# Designing a minibinder for a Streptomyces AfsR/SARP family transcriptional regulator

Target sequence: MRYLILGVTEARDERGAALPLGGMRLRALLAALALRPGRAVPVTELVADVWADELPADATAALQALVGRLRRVLGKDALTSGPGGYRLVARPEDVDLYVFERLARQGGAELEADALADAARTLRNALAVLSREVVDG

Starting binder: MRRRRSAREQIREKRRRFIRPFGGPIEELLDRIDDLDDDDDDEERRELLEEALSLYEEMARILRELL

Modelled complex:
């Protein structure tokens, strides 16, 4: 599973096909979870991230419904719940933001080591991660 | 007021707007690096790489502010 959060939030399966997230609230929930891959995110933070200044009357119930919906889309093993909140079962390598940050840091280290060809290749790869958002159509 | 204007949606649109201006300049820098012919241009290659890296660092800083 790959999570794209640098632009329009998407989840893609192993074949690269986009999964049906539907609404903007579900995309917001996925992005909030994917910002902390493998880490439990407290309910209060998720509610703030999804609704910000437009809280529903029963935010906890609304969040539970969204989590249930997200679990249907991603698969039951993609999410866990517990006293610390909800967790996306993912690694940073599954999230485009952290792939981008790693490649940029790697290119910087290669430049510091005077590995100019490697640095150029690595920074080109970092640009490719961004291509969906930074390419002017 | 508007159901399409959740704060999260607005933040993502800002992220797209702030990130989009970097792609063209970065691609141009990398294209110039690819066009350099030999080791005689190592100083220019290094300068172009440093410039590209500074744009990536600025993007990363903006992205972290929106997180």

Structures and binding effects alike are computed, not measured, and reflect how a structure prediction model scores the interface.

## Helix 2 and the start of helix 1

What does E47->A do to the starting binder? The variant ranks about the same. Neither glutamate nor alanine at this helix 2 position holds a steady target contact, so there is apparently little to lose. The starting binder remains the template, the best design so far, on which each variant is built.

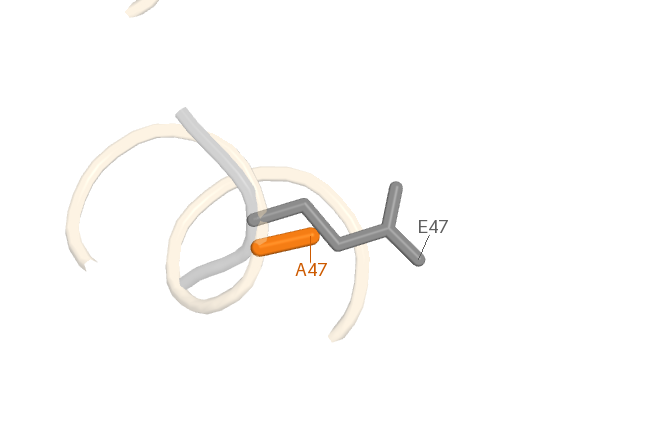
Close-up of E47->A, with the old side chain gray and the new one orange; target residues, blue in these close-ups, are too distant to appear here. Dashes in these pictures mark polar contacts in a single prediction; a bond that most other predictions lack is treated as absent in the text.

How does R46->Y/R64->P fare in helix 2? It ties with the template and is not kept. The arginines give up salt bridges to target D114 and E101. Tyrosine instead packs against target L111 and L116, perhaps compensating, while proline only grazes E101.

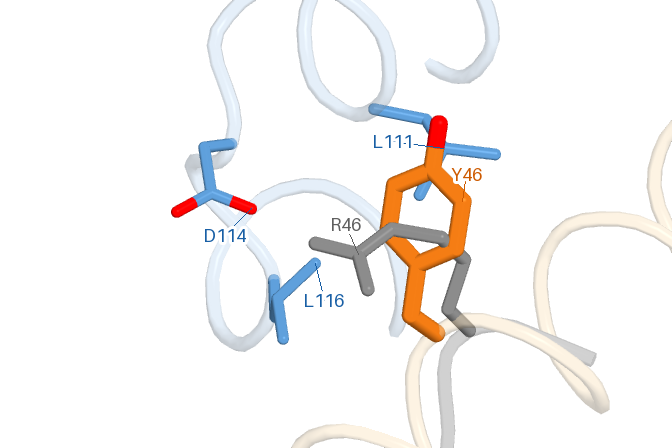
R46->Y beside target L111, D114 and L116.

What follows from R8->Y, early in helix 1? This variant is a better predicted binder and becomes the template. Arginine lies against target A28 and D49, whereas tyrosine contacts T9, R27, A28 and A31. A broad ring plausibly suits this patch, where small alanines leave room for it.

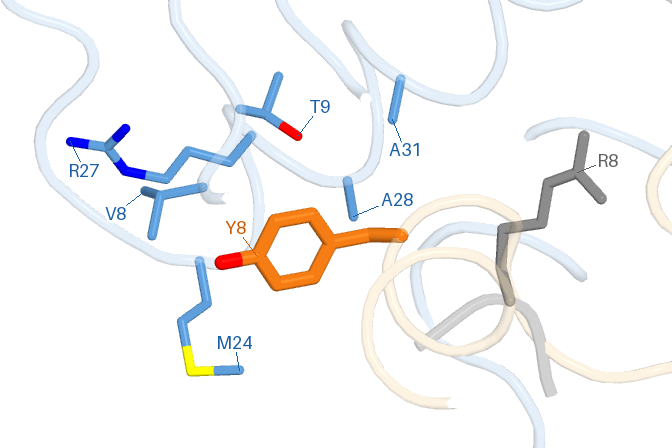
R8->Y among target T9, R27, A28 and A31, with the old binder laid onto the new pose.

## Along both helices

Where does E27->M/L30->K, in helix 1, rank? It ranks far worse and is discarded. In the template, both residues touch target L127, and binder L30 also packs against L123 and R124. The variant has no reliable modelled pose. A positive lysine between leucines and an arginine is a likely cause, although the two mutations are not separated.

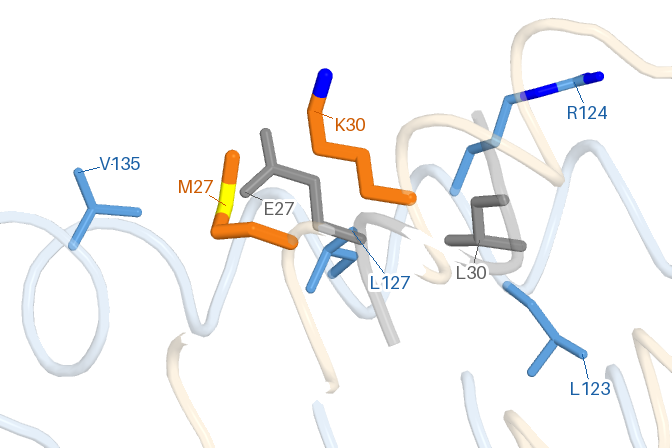
L30->K/E27->M with target L123, R124, L127 and V135.

Does L63->M, late in helix 2, matter? The ranking hardly moves, so the template stands. Methionine meets the same target residues as leucine, L6, L97 and F100, consistent with a hydrophobic patch that accepts either flexible, nonpolar side chain.

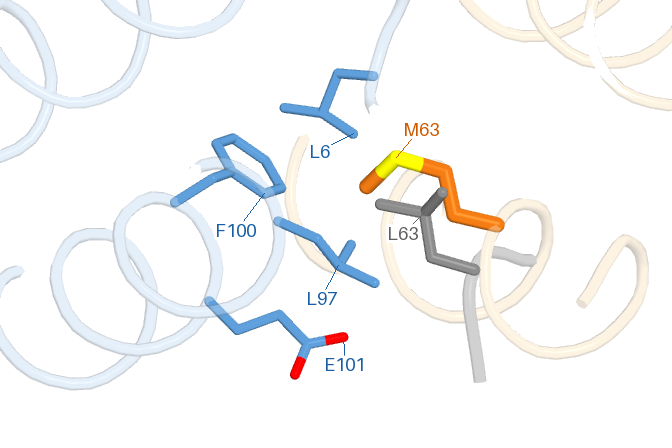
L63->M near target L6, L97, F100 and E101.

What is the effect of E50->A in helix 2? The variant is level by the score and is not adopted. Glutamate rests against target L111, which alanine scarcely reaches. That contact offers the charge no partner and seems to contribute little.

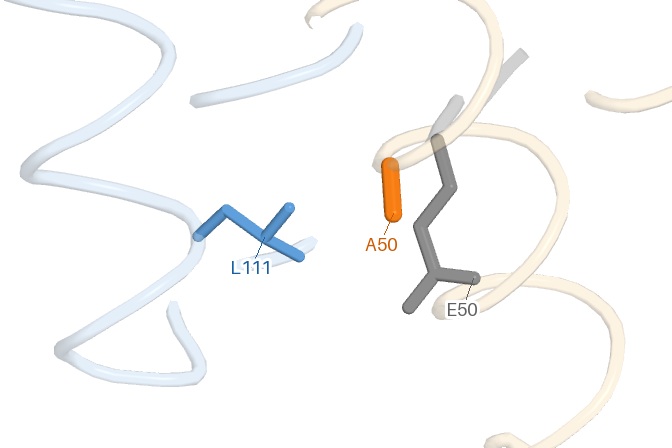
E50->A beside target L111.

How does R12->A/G23->H, in helix 1, compare? It is superior by the score, and both mutations enter the template. Alanine gives up only a faint contact with target V8. Glycine hardly reaches the target, but histidine packs against L127, S131, V134 and V135 and hydrogen-bonds to S131. Filling that space is the likelier source of the gain, though neither mutation is tested alone.

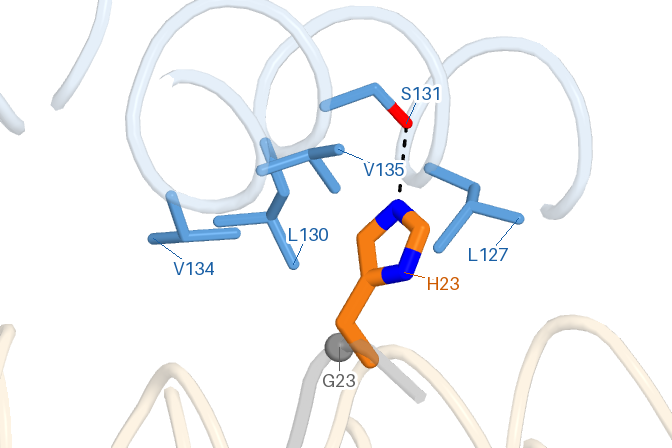
G23->H among target L127, L130, S131, V134 and V135.

What happens with R20->L/D31->Y, also in helix 1? The result is a poorer predicted binder, which is set aside. Leucine packs against target V134 and V135, where arginine barely brushes V134. However, the salt bridge from binder D31 to target R124 disappears, and tyrosine finds no steady contact. The lost charge pair may outweigh the added packing.

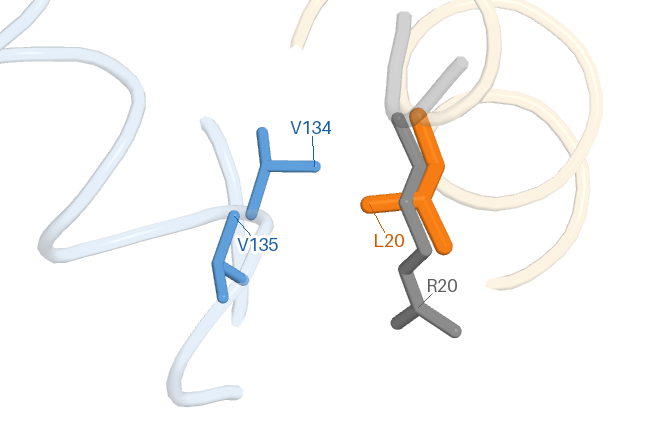
R20->L beside target V134 and V135.

How does helix 2 respond to L49->F/R64->N? The variant is far inferior by the score and is dropped. Binder L49 normally nestles among target L111, L116, A119 and A120, and binder R64 pairs with E101. The pose now changes, and neither replacement holds a steady contact. Since an earlier variant loses the R64 bridge without penalty, the suspicion falls on phenylalanine, which may be too bulky for the leucine's site.

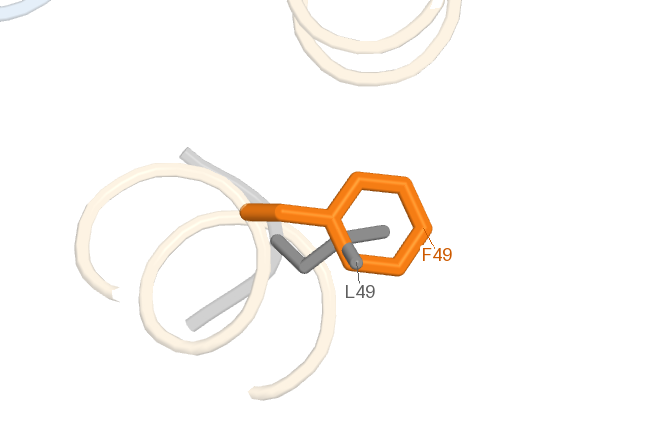
L49->F, with the old binder laid onto the new pose and no target residue near enough to draw.

What does A7->V change at the start of helix 1? It ranks no differently, and the template stays. Alanine just reaches target L35 and D49; valine packs against both and A31, and its backbone hydrogen-bonds to that of D49. Meanwhile, binder I19 and L67 lose contacts with target V134 and L97, possibly cancelling the gain.

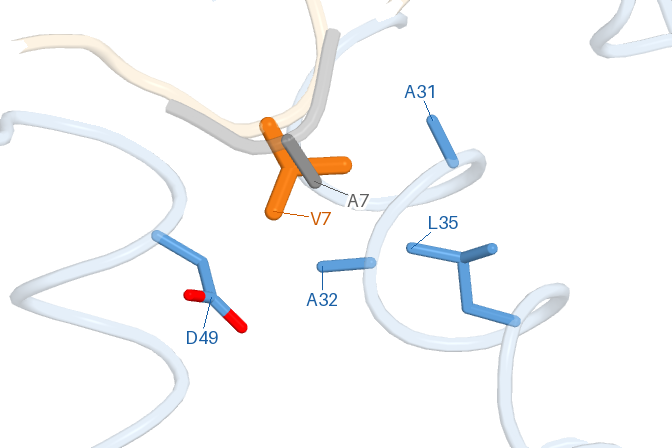
A7->V near target A31, A32, L35 and D49.

What comes of A52->P/L63->P in helix 2? This is a much poorer predicted binder and is not retained. Position 52 only skims target L123 either way, but position 63 loses its packing against target L6, L97 and F100. Proline also lacks the amide hydrogen needed for helical hydrogen bonding, so either mutation could distort the helix.

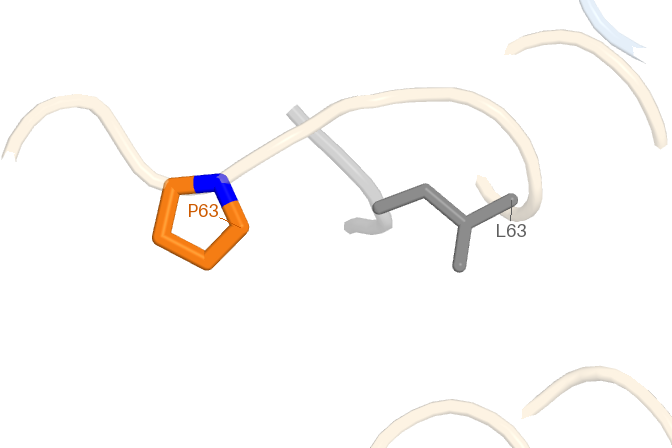
L63->P, with the old binder laid onto the new pose and no target residue close enough to show.

Where does H23->N/D31->G leave helix 1? The variant ranks worse, so the template is unchanged. The smaller asparagine loses histidine's packing and its hydrogen bond to target S131, only grazing L127 and L130. Glycine removes the salt bridge to target R124 and is a weak helix former. Both variants that replace binder D31 rank worse, which hints at its value without isolating it.

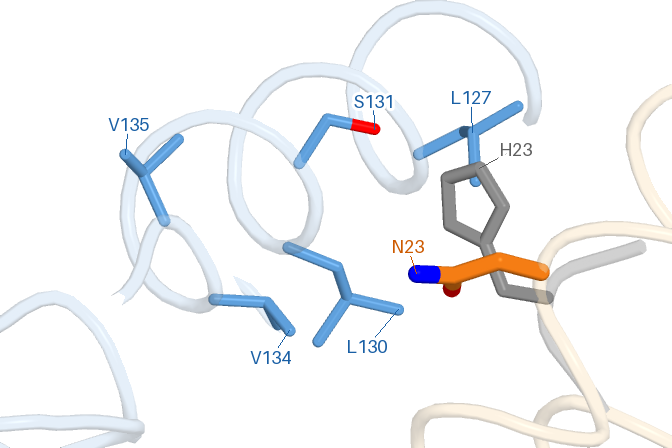
H23->N with target L127, L130, S131, V134 and V135.

What about I33->V/L53->A, one mutation in each helix? The two designs are comparable by the score, and neither mutation is kept. Position 33 barely meets target A120 before or after. At 53, leucine's packing against target G108 gives way to faint contacts with L111 and L123. Neither position appears to need its full bulk.

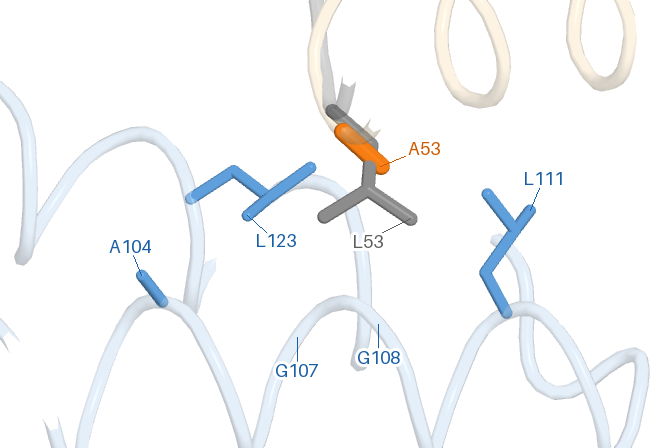
L53->A near target A104, G108, L111 and L123.

How does I19->P, in the middle of helix 1, rank? It comes out about even and is not carried forward. Isoleucine packs against target V134, and proline against L130 instead. Trading one nonpolar contact for another may suffice, though the contacts do not explain why a mid-helix proline costs so little.

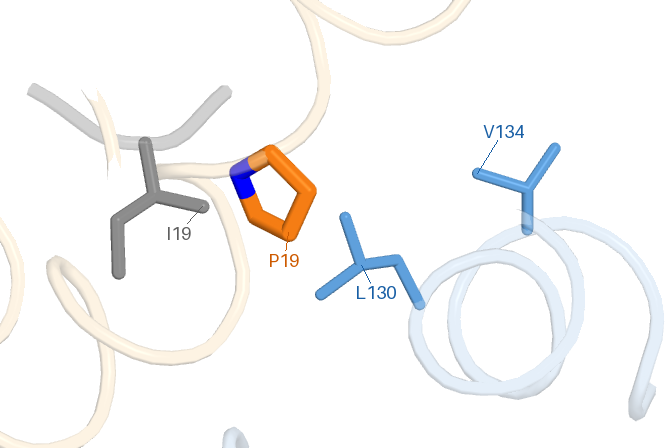
I19->P beside target L130 and V134.

What results from E27->K/Y56->N? The variant ranks far worse and is abandoned. Lysine in helix 1 keeps glutamate's contact with target L127. In helix 2, tyrosine packs against target F100, L123 and A126 and hydrogen-bonds to the backbone of L123 and L127, whereas asparagine retains only the F100 contact. Losing a large ring with a hydrogen-bonding tip probably matters most, but the charge reversal near target R124 could contribute.

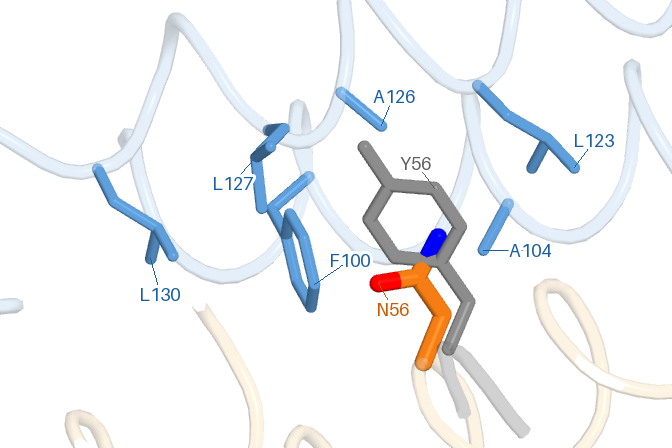
Y56->N among target F100, A104, L123, A126, L127 and L130.

## Helix 1 and the end of helix 2

How does P21->R/A60->I compare with the template? It ranks better and takes over as template. Alanine 60 in helix 2 has no steady contact, while the larger isoleucine reaches target F100 and E101. Position 21 makes no lasting contact either way, but removing proline may regularize helix 1, where binder I19 shifts from target V134 to L6 and E133. Either mutation could account for the gain.

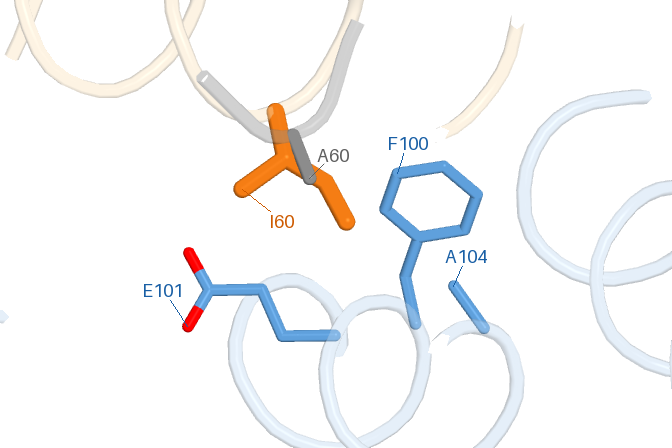
A60->I beside target F100, E101 and A104.

What does R15->L/F18->H do in helix 1? The variant is superior by the score and becomes the template. Arginine's hydrogen bonds to the backbone of target I5 and L6 give way to leucine packing against G7, whose lack of a side chain permits a close approach. Position 18 has no steady contact before or after. Binder A12 now touches target V8 and binder R16 forms a salt bridge with E133, although binder H23 loses its bond to S131. The benefit may lie in this resettling of the helix.

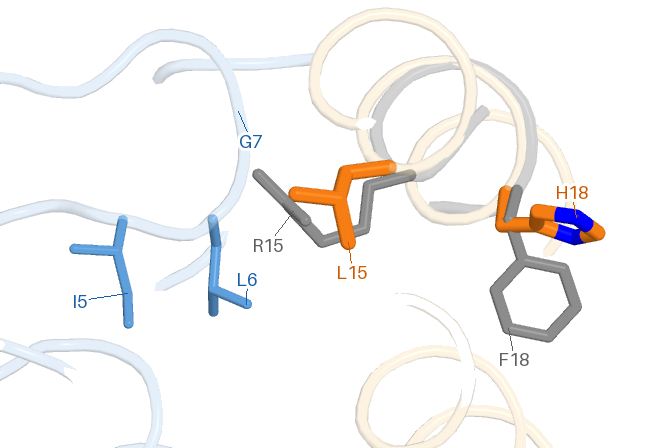
R15->L/F18->H near target I5, L6 and G7.

What is the outcome of I19->L/L63->M? It is a poorer predicted binder, and the template holds. Leucine 19 keeps target L6 and L130 but trades E133 for V134. Methionine 63 packs against target L6, L97 and F100, more fully than leucine does here. Binder A12 and L15, however, lose target V8 and G7. As L63->M alone is neutral in an earlier template, a shift of helix 1 may be responsible, though contacts gained elsewhere leave this uncertain.

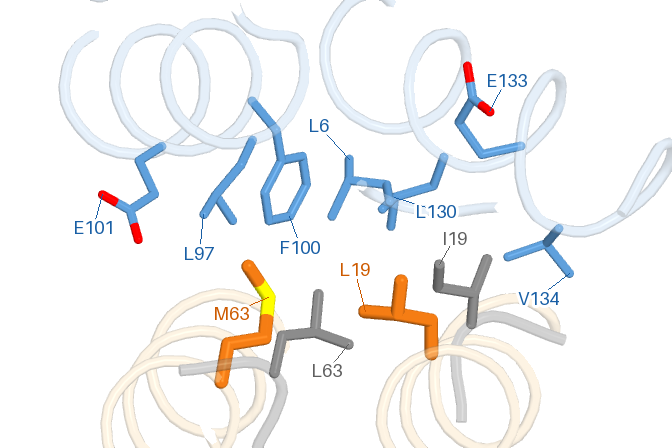
I19->L/L63->M with target L6, L97, F100, L130, E133 and V134.

How does R16->A/E27->A, in helix 1, fare? It ranks about the same and is not adopted. Alanine 16 loses the salt bridge to target E133, and alanine 27 gives up most of the contact with target L127. Both interactions seem dispensable, so the earlier setbacks involving position 27 are unlikely to stem simply from losing glutamate.

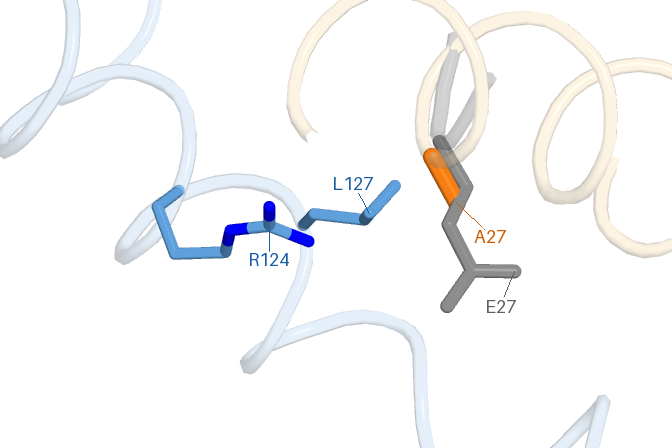
E27->A beside target R124 and L127.

## The whole interface

The best design overall carries R8->Y/R12->A/R15->L/F18->H/P21->R/G23->H/A60->I. It ranks far better than the starting binder, and its interface is predicted with confidence.

Final binder: MRRRRSAYEQIAEKLRRHIRRFHGPIEELLDRIDDLDDDDDDEERRELLEEALSLYEEMIRILRELL

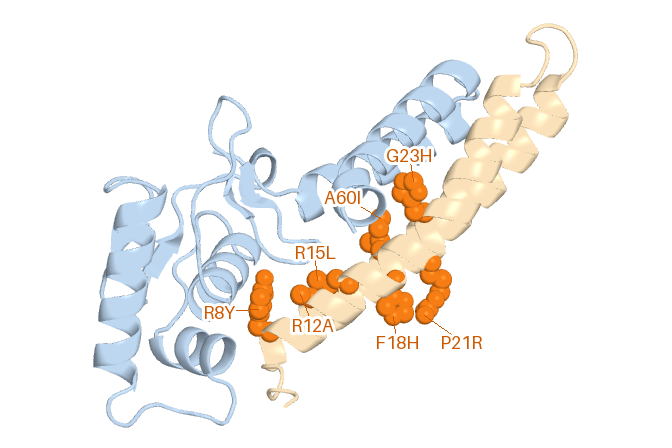
The final complex, with the target pale blue, the binder pale orange and the side chains that differ from the start as orange spheres.

The predictions favor a largely hydrophobic center. Binder L30 lies against target L123, R124 and L127, binder L49 fits among L111, L116, A119 and A120, and binder Y56 packs between F100 and L123 while bonding to the target backbone. Position 63 accepts leucine or methionine beside target L6 and F100.

Around this center, they favor tyrosine at binder position 8, against target T9, R27 and A28, the only gain traced to a single mutation. Paired mutations also support histidine at 23 by target L127 and V134, isoleucine at 60 by F100, leucine at 15 by G7, and keeping isoleucine at 19. Binder D31's salt bridge to target R124 looks worth preserving, whereas those from binder R16, R46 and R64 appear replaceable.

The changes to avoid, each inferred from paired mutations, are a positive charge at binder position 30, a bulky ring at 49, a small polar residue at 56, and prolines at 52 and 63.